Designing a minibinder against the sulfurtransferase GlpE

The target is thiosulfate sulfurtransferase GlpE from Alteromonadaceae: MTQFQHIDVEQTKKMVETQTAVVVDIRDEASFCAGHIPGSLHFHNRSMQDFLQEYDEDMPLIVTCYHGISSQPAAQYFTEQGYTTVYSMDGGFTHWQTMYPEMVAQGE

The starting design is a helical minibinder of 90 residues: QSFKEKALELFRKFKSGDMSPKEFIEAMFELYLEIDGMPEKLSEHMISFFDDFFEYFDDYGDDDEDDEELEELIEEFIDIFFFLLNILGV

Predicted starting complex, target first:
Amino acid sequence: MTQFQHIDVEQTKKMVETQTAVVVDIRDEASFCAGHIPGSLHFHNRSMQDFLQEYDEDMPLIVTCYHGISSQPAAQYFTEQGYTTVYSMDGGFTHWQTMYPEMVAQGE
Amino acid sequence: QSFKEKALELFRKFKSGDMSPKEFIEAMFELYLEIDGMPEKLSEHMISFFDDFFEYFDDYGDDDEDDEELEELIEEFIDIFFFLLNILGV
Repeated sequence: MTQFQHIDVEQTKKMVETQTAVVVDIRDEASFCAGHIPGSLHFHNRSMQDFLQEYDEDMPLIVTCYHGISSQPAAQYFTEQGYTTVYSMDGGFTHWQTMYPEMVAQGE
Repeated sequence: QSFKEKALELFRKFKSGDMSPKEFIEAMFELYLEIDGMPEKLSEHMISFFDDFFEYFDDYGDDDEDDEELEELIEEFIDIFFFLLNILGV
């Protein structure tokens, strides 16, 4: 029985800086290119099977969307596919950008 | 034309102003109904979005409201709709 967990932007920042989790951004390509958490994986133009082949199930994932709502069902889906540690980031990228505007990457 | 290409075309029309929010959501709903193989939990979540949209449009109409709540709802809907299309590979 696996369930996703909630995480806030402060804890996300710590895990990104320590490389203990990978951020998975589910937003559209234009939104991602305009701004995203540095080092984020953009979940775009790839199937779940391709993702599973590339990223080990033991890799902790932080799923992000714009406002932290749609990342919750997405995070749950990742747990159902076998990922053992999955978070949904509360407040989404909009909150991240508000708290850490200097920690925003652009482009692919 | 793939489902993702169809959805992108609708989104472009919405962003350019060629479709109202209600017209956009209604078109996305018709597209959603054609998609097979959806995970049950994601399908339930998608239906919940459509229910919220149709309730919003019943309460406030299509184009009288400059509403931050509608904008946020659409942004979240877009995130999960394209996520769904990506995981299905359609």

The site on the target has a largely hydrophobic region, formed by Ile26, Phe43, Met48, Pro73, Ala74, Tyr77 and Phe78. Beside it, the stretch from Cys65 to Ser70 offers backbone and side-chain partners for hydrogen bonds. The binder lays its helix 4 across both regions, while helix 3 and the loop before it meet target Pro73 and Tyr77.

Every structure and binding outcome described here is computed, and none is measured. Each trial makes replacements in the current lead, the best design so far, and they are carried forward only if the variant scores above it.

Trial 1. Problem: What does E72A do in helix 4? Solution: Predicted affinity is essentially unchanged, and the starting design remains the current lead. Binder Glu72 rests against target His67, which alanine only grazes. The long acidic side chain appears dispensable.

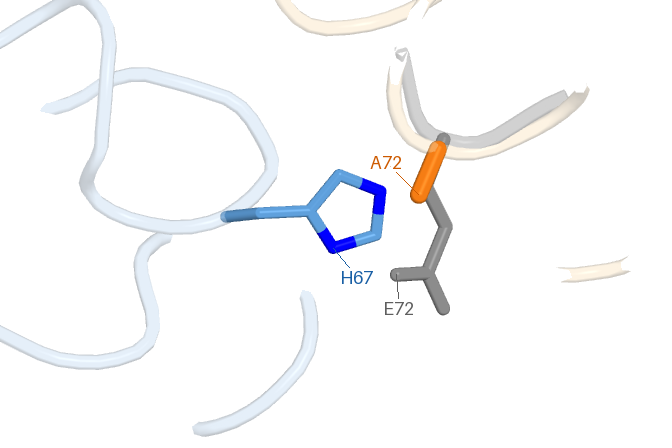
E72A beside target His67, with the old side chain in gray, the new one in orange and the target in blue. Dashes in these pictures mark polar contacts in a single prediction; the text counts only contacts that most of the models share.

Trial 2. Problem: How do S20T, K41V and I87A fare together? Solution: The modelled interface improves, and this variant becomes the current lead. In helix 3, Lys41 hardly reaches target Glu80, whereas valine nestles against target Pro73, Gln76, Tyr77 and Glu80. In helix 4, Ala87 gives up target Tyr77, keeps Phe43 and gains a hydrogen bond between its backbone and that of target Met48. Binder loop position 20 has no lasting contact either way. Compact side chains may allow a closer fit, but no single replacement can be credited.

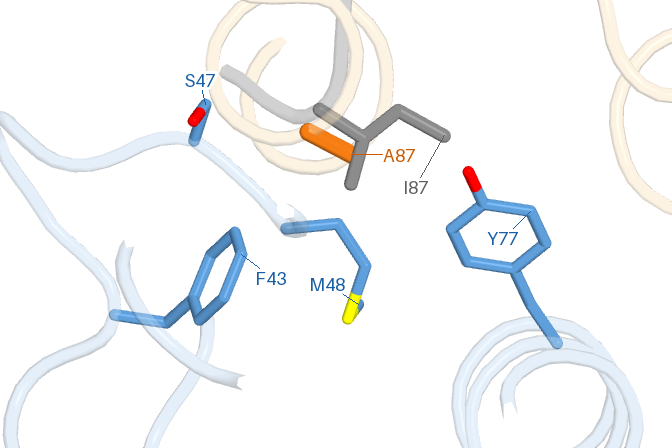
I87A with target Phe43, Ser47, Met48 and Tyr77.

Trial 3. Problem: What follows from F11N, E76V and F83V? Solution: Predicted affinity is far lower, and the binder cannot be placed reliably. In the current lead, Glu76 hydrogen-bonds to the backbone of target His67, Ile69 and Ser70, Phe83 sits in the hydrophobic region, and Phe11 in helix 1 brushes target Asp28. Valine supplies neither a carboxylate nor a ring, so either helix 4 replacement could be responsible.

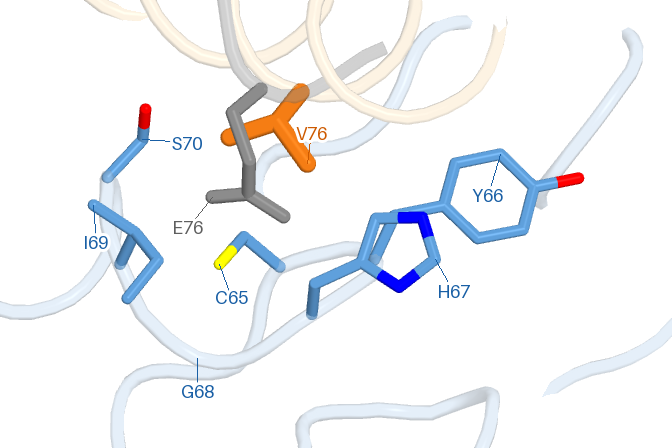
E76V laid onto the earlier design's pose, beside target Cys65 through Ser70.

Trial 4. Problem: Where do L31V and E72V leave the design? Solution: It is expected to be a stronger binder, and both replacements are carried forward. Val72 lies against target His67 as glutamate did, and binder Glu76 gains packing with target Ser70. Position 31 in helix 2 has no consistent target contact. Valine may suit the histidine ring, though an indirect effect of L31V is also possible.

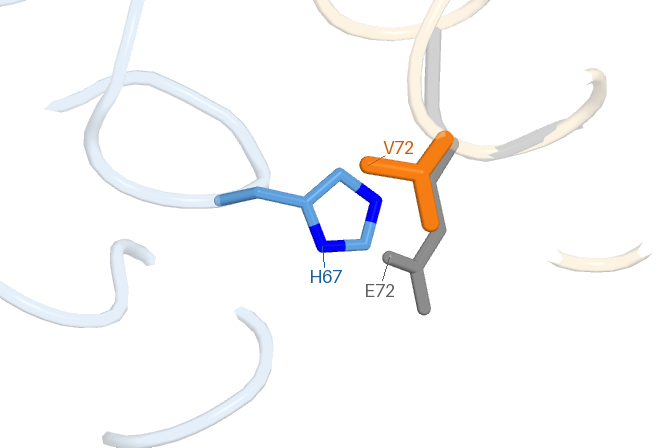
E72V beside target His67.

Trial 5. Problem: What happens with F83L alone? Solution: The variant scores far below the current lead. Binder Phe83 touches target Ile26, Phe43, Ala74, Tyr77 and Phe78, while leucine reaches only Phe43 and Ala74. Binder Ala87 also loses its backbone bond to target Met48. Hydrophobicity alone seems insufficient here, since the pocket appears to need the reach of the aromatic ring.

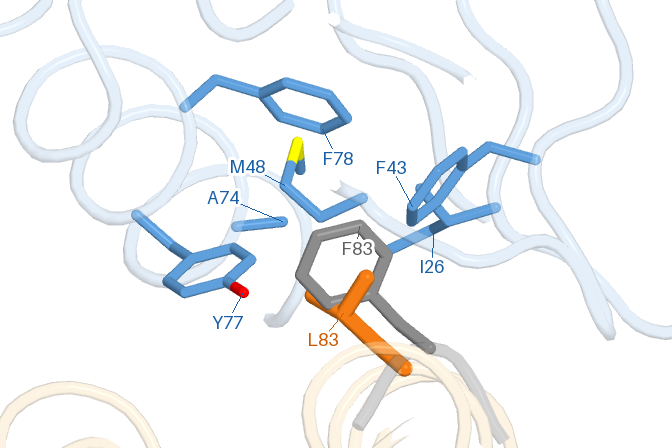
F83L among target Ile26, Phe43, Ala74, Tyr77 and Phe78.

Trial 6. Problem: What is the effect of P39T, E75D and A87E? Solution: Together they are expected to hurt greatly. Binder loop residue 39 trades packing against target Tyr77 for a hydrogen bond to target Glu80, and Asp75 loses hold of target Tyr66 and His67. Glu87 bonds to the backbone of target Met48 but brings a charge against target Phe43 and Tyr77. Shielding that charge from water may cost more than the new bonds return.

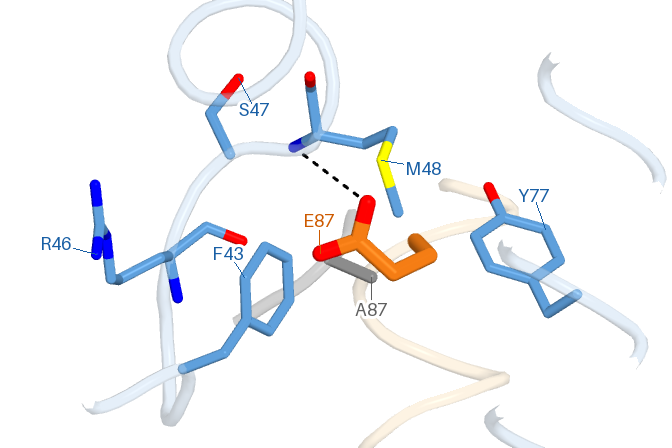
A87E with target Phe43, Arg46, Met48 and Tyr77.

Trial 7. Problem: How does the design respond to D79S in helix 4? Solution: It scores level with the current lead, so Asp79 stays. Aspartate contacts target Ile26, Arg27 and Cys65 and bonds to the Tyr66 backbone, but sits near the like charge of target Asp28. Serine keeps only Ile26, while binder Glu76 picks up a bond to that backbone. This, along with relief from repulsion, may offset the losses.

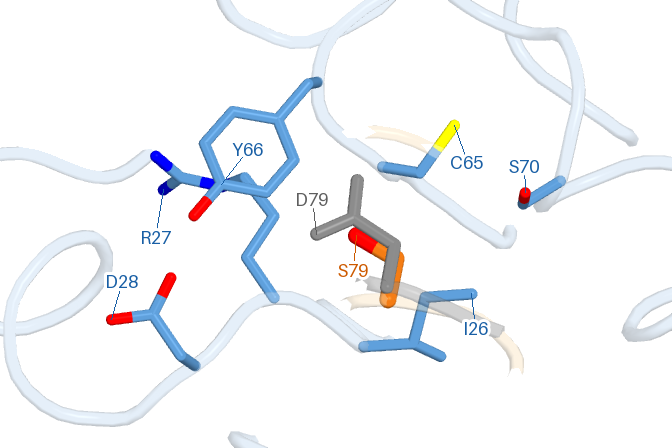
D79S with target Ile26, Arg27, Asp28, Cys65 and Tyr66.

Trial 8. Problem: What comes of F77A, D79N and A87E? Solution: The variant is expected to be a much weaker binder, and no trustworthy arrangement of the complex emerges. Binder Phe77 only skims target Ser70, so it may mainly support the binder's fold. Asn79 removes a charge near target Arg27 and Asp28, and Glu87 again adds one where alanine meets target Phe43. Their effects cannot be separated.

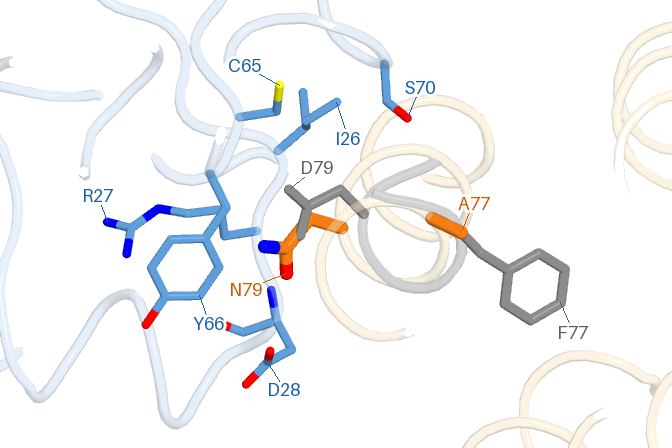
D79N and F77A laid onto the earlier design's pose, near target Arg27, Asp28, Tyr66 and Ser70.

Trial 9. Problem: How do F11K and E76T compare with the current lead? Solution: The modelled interface deteriorates sharply. Lys11 turns a packing contact with target Asp28 into a salt bridge, but Thr76 loses glutamate's hydrogen bonds to the backbone of target His67, Ile69 and Ser70. Backbone amides are good partners for a carboxylate, and the salt bridge probably cannot make up for losing them.

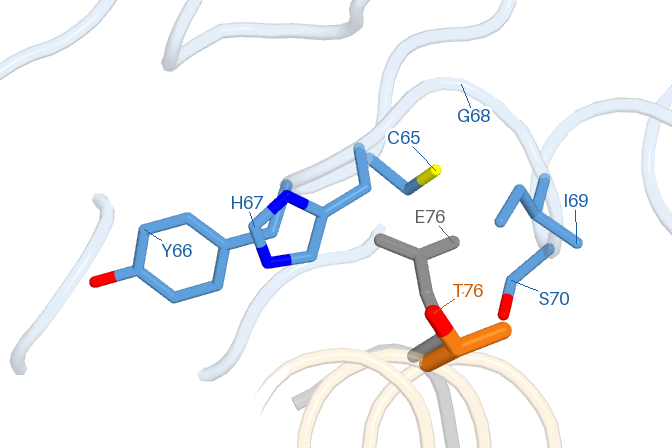
E76T beside target Cys65 through Ser70.

Trial 10. Problem: What does E75D do by itself? Solution: Predicted affinity holds steady, and Glu75 is retained. The shorter acid still touches target Tyr66 and hydrogen-bonds to target His67. Either length seems acceptable, which suggests that the drop in trial 6 involves P39T, A87E or the combination.

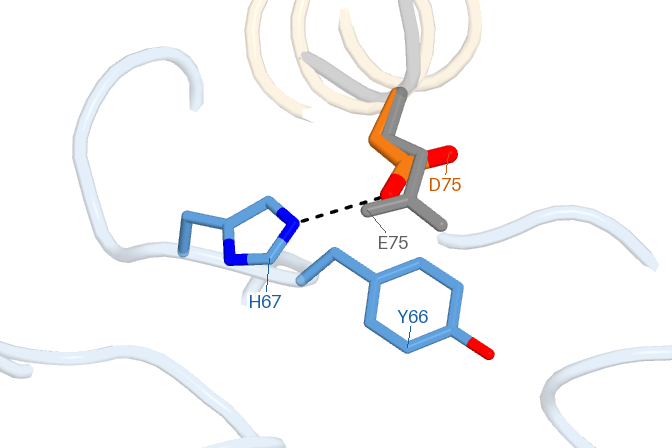
E75D with target Tyr66 and His67.

Trial 11. Problem: What results from I80L, F83V and A87T, all in helix 4? Solution: The variant scores below the current lead. Leu80 adds target Pro73 to its contact with Ser70, but Val83 falls short of target Tyr77 and Phe78. Thr87 meets target Tyr77 in place of Phe43, and the backbone bond to target Met48 passes to binder Asn86. An underfilled pocket is a likely cost, perhaps softened by the new contacts.

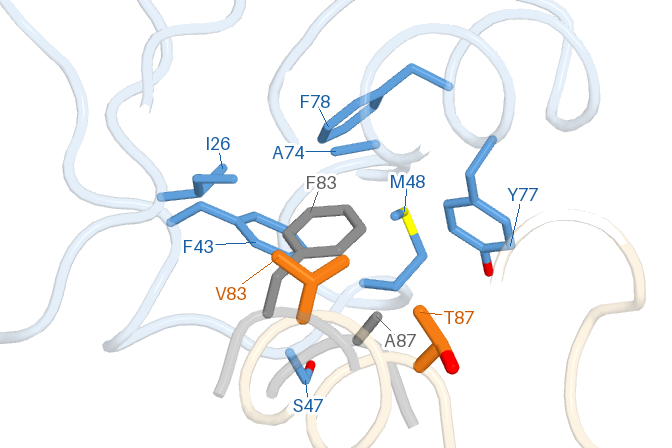
F83V and A87T with target Ile26, Phe43, Met48, Tyr77 and Phe78.

Trial 12. Problem: How does pairing P39L with F83L turn out? Solution: Predicted affinity is much lower, and the binder's placement becomes uncertain. Both original residues lean on target Tyr77. Since F83L alone causes a large drop, this trial says little about leucine at position 39.

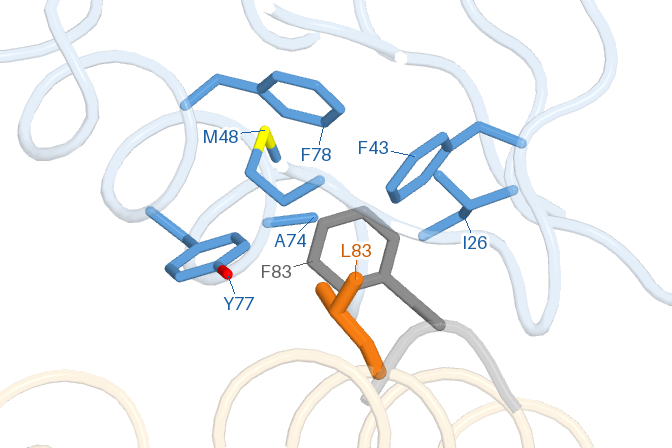
F83L with target Ile26, Phe43, Ala74, Tyr77 and Phe78.

Trial 13. Problem: What about F11L with F77Y? Solution: The pair is expected to hurt. Leu11 lets go of target Asp28, while the binder's new Tyr77 grazes target Ser70 just as phenylalanine did. Binder Glu76 also loses packing with that serine. These modest shifts do not clearly explain the result.

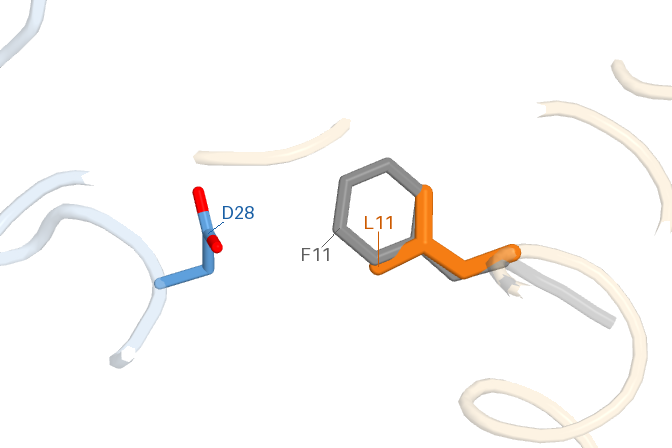
F11L near target Asp28.

Trial 14. Problem: What do F11H, L42A and E75D do together? Solution: The design scores far below the current lead. In helix 3, Ala42 loses leucine's contacts with target Pro73 and Tyr77, and neighboring Val41 loses them too. His11 scarcely meets target Asp28, while Asp75 keeps its partners. Because E75D alone is neutral, the lost hydrophobic packing is a plausible cause, although F11H may contribute.

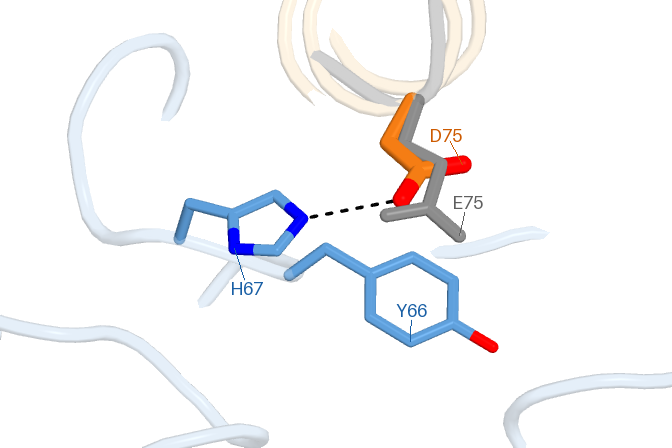
E75D beside target Tyr66 and His67.

Trial 15. Problem: How do E75K and F83V affect the design? Solution: The modelled interface deteriorates badly. Lys75 hydrogen-bonds to target Tyr66 instead of His67, and Val83 retains only target Ile26 and Ala74. Losing the pocket's aromatic partners probably matters, while the cost of reversing the charge at position 75 is not isolated.

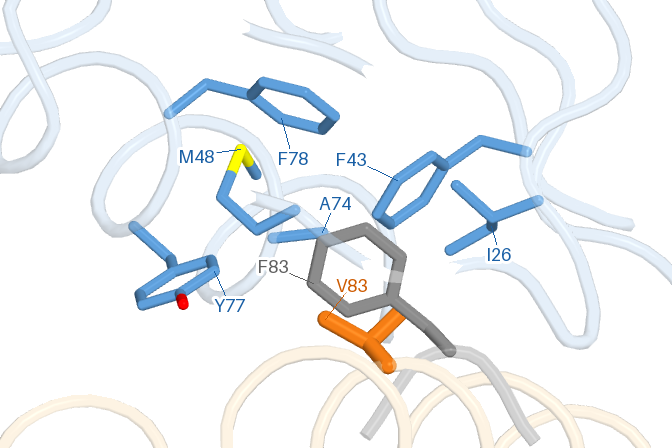
F83V among target Ile26, Phe43, Ala74, Tyr77 and Phe78.

Trial 16. Problem: What is the outcome of E75A with F83L? Solution: A far weaker binder is expected, with no dependable binding geometry. Alanine cannot make glutamate's side-chain hydrogen bond to target His67, but leucine's poorer fit in the pocket could account for the drop by itself.

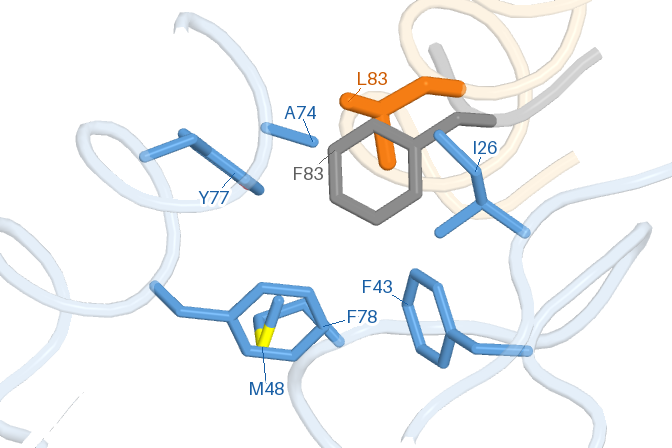
F83L near target Ile26, Phe43, Ala74, Tyr77 and Phe78.

Trial 17. Problem: What happens with I80L alone? Solution: Predicted affinity is higher, and the variant becomes the current lead. Isoleucine rests on target Ser70, whereas leucine spans both Ser70 and Pro73. Moving the branch farther from the backbone probably fits this surface better. The gain comes even though binder Val41 loses packing with target Glu80, as does binder Glu76 with target Ser70.

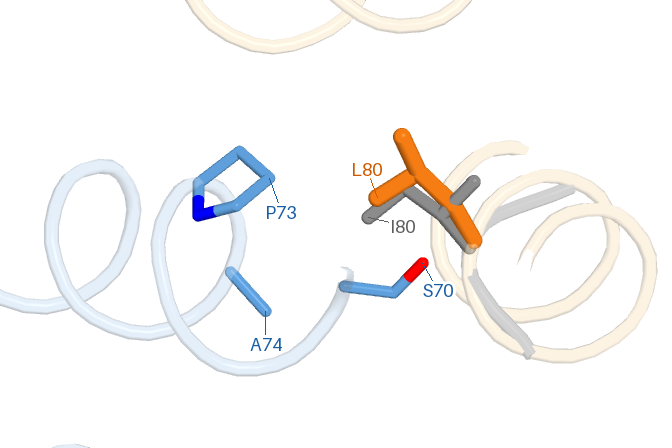
I80L with target Ser70, Pro73 and Ala74.

Trial 18. Problem: Where do E76D, D79E and L80M take the design? Solution: It scores far below the current lead. Asp76 touches only target Ile69 and loses the hydrogen bonds glutamate made. Glu79 bonds to target Tyr66 and Ser70 but leaves Ile26, Arg27 and Cys65, while Met80 shifts from target Ser70 toward Ala74. All charges are preserved, so side-chain length and shape seem decisive, plausibly most of all at position 76.

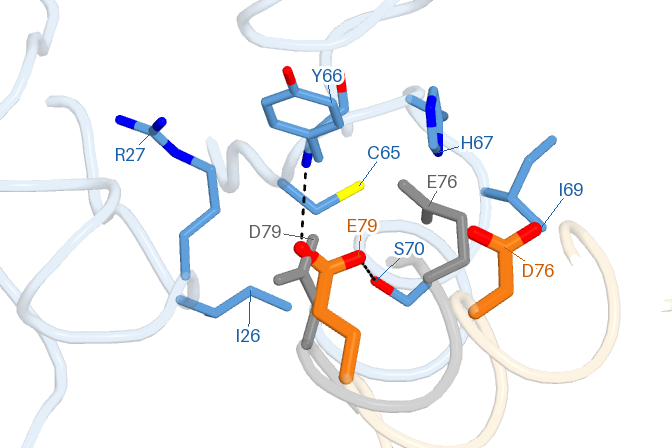
E76D and D79E with target Ile26, Tyr66, His67, Ile69 and Ser70.

Trial 19. Problem: What does F83Q do? Solution: This replacement is expected to hurt severely. The binder adopts a different pose, in which Gln83 has no stable contact with the target. A polar amide is presumably a poor substitute for a ring among hydrophobic side chains.

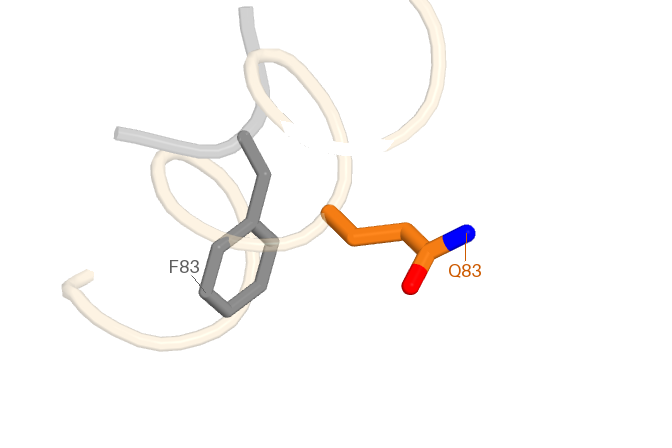
F83Q with the old binder laid onto the new pose, where no target residue is close enough to be drawn.

The best design overall comes from trial 17. It carries S20T, L31V, K41V, E72V, I80L and A87 in place of Ile87 (I87A), scores far above the start, and has a confidently predicted interface.

Its sequence is: QSFKEKALELFRKFKSGDMTPKEFIEAMFEVYLEIDGMPEVLSEHMISFFDDFFEYFDDYGDDDEDDEELEVLIEEFIDLFFFLLNALGV

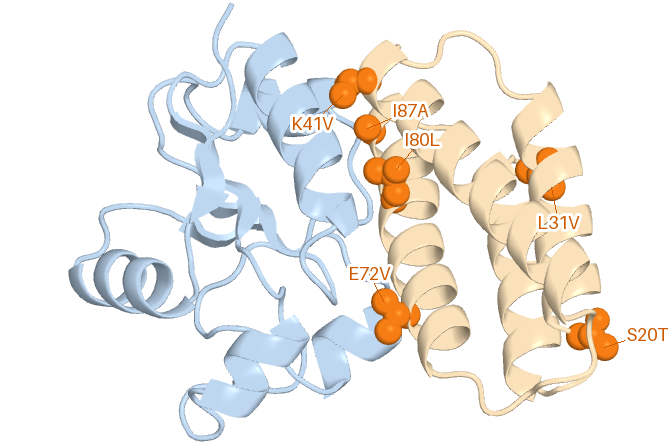
The final complex, with the target in pale blue, the binder in pale orange and side chains that differ from the start as orange spheres.

The predictions favor a binder anchored through helix 4. Position 83 calls for phenylalanine in the pocket of target Ile26, Phe43, Ala74, Tyr77 and Phe78, as every variant with leucine, valine or glutamine there scores lower. Position 76 appears to need glutamate's charge and length to reach the backbone of target His67, Ile69 and Ser70, though it is only ever replaced alongside other residues. At position 80, leucine is favored over isoleucine against target Ser70 and Pro73.

Around these anchors, the favored design uses nonpolar side chains: Pro39, Val41 and Leu42 on the target helix bearing Pro73 and Tyr77, Val72 on target His67, and a small Ala87 by target Phe43 and Met48. Position 75 accepts either acid, and position 79 accepts aspartate or serine. On the less certain evidence of combined replacements, the predictions also argue against shrinking binder Leu42, placing glutamate at position 87, or replacing binder Phe11, Pro39 or Phe77.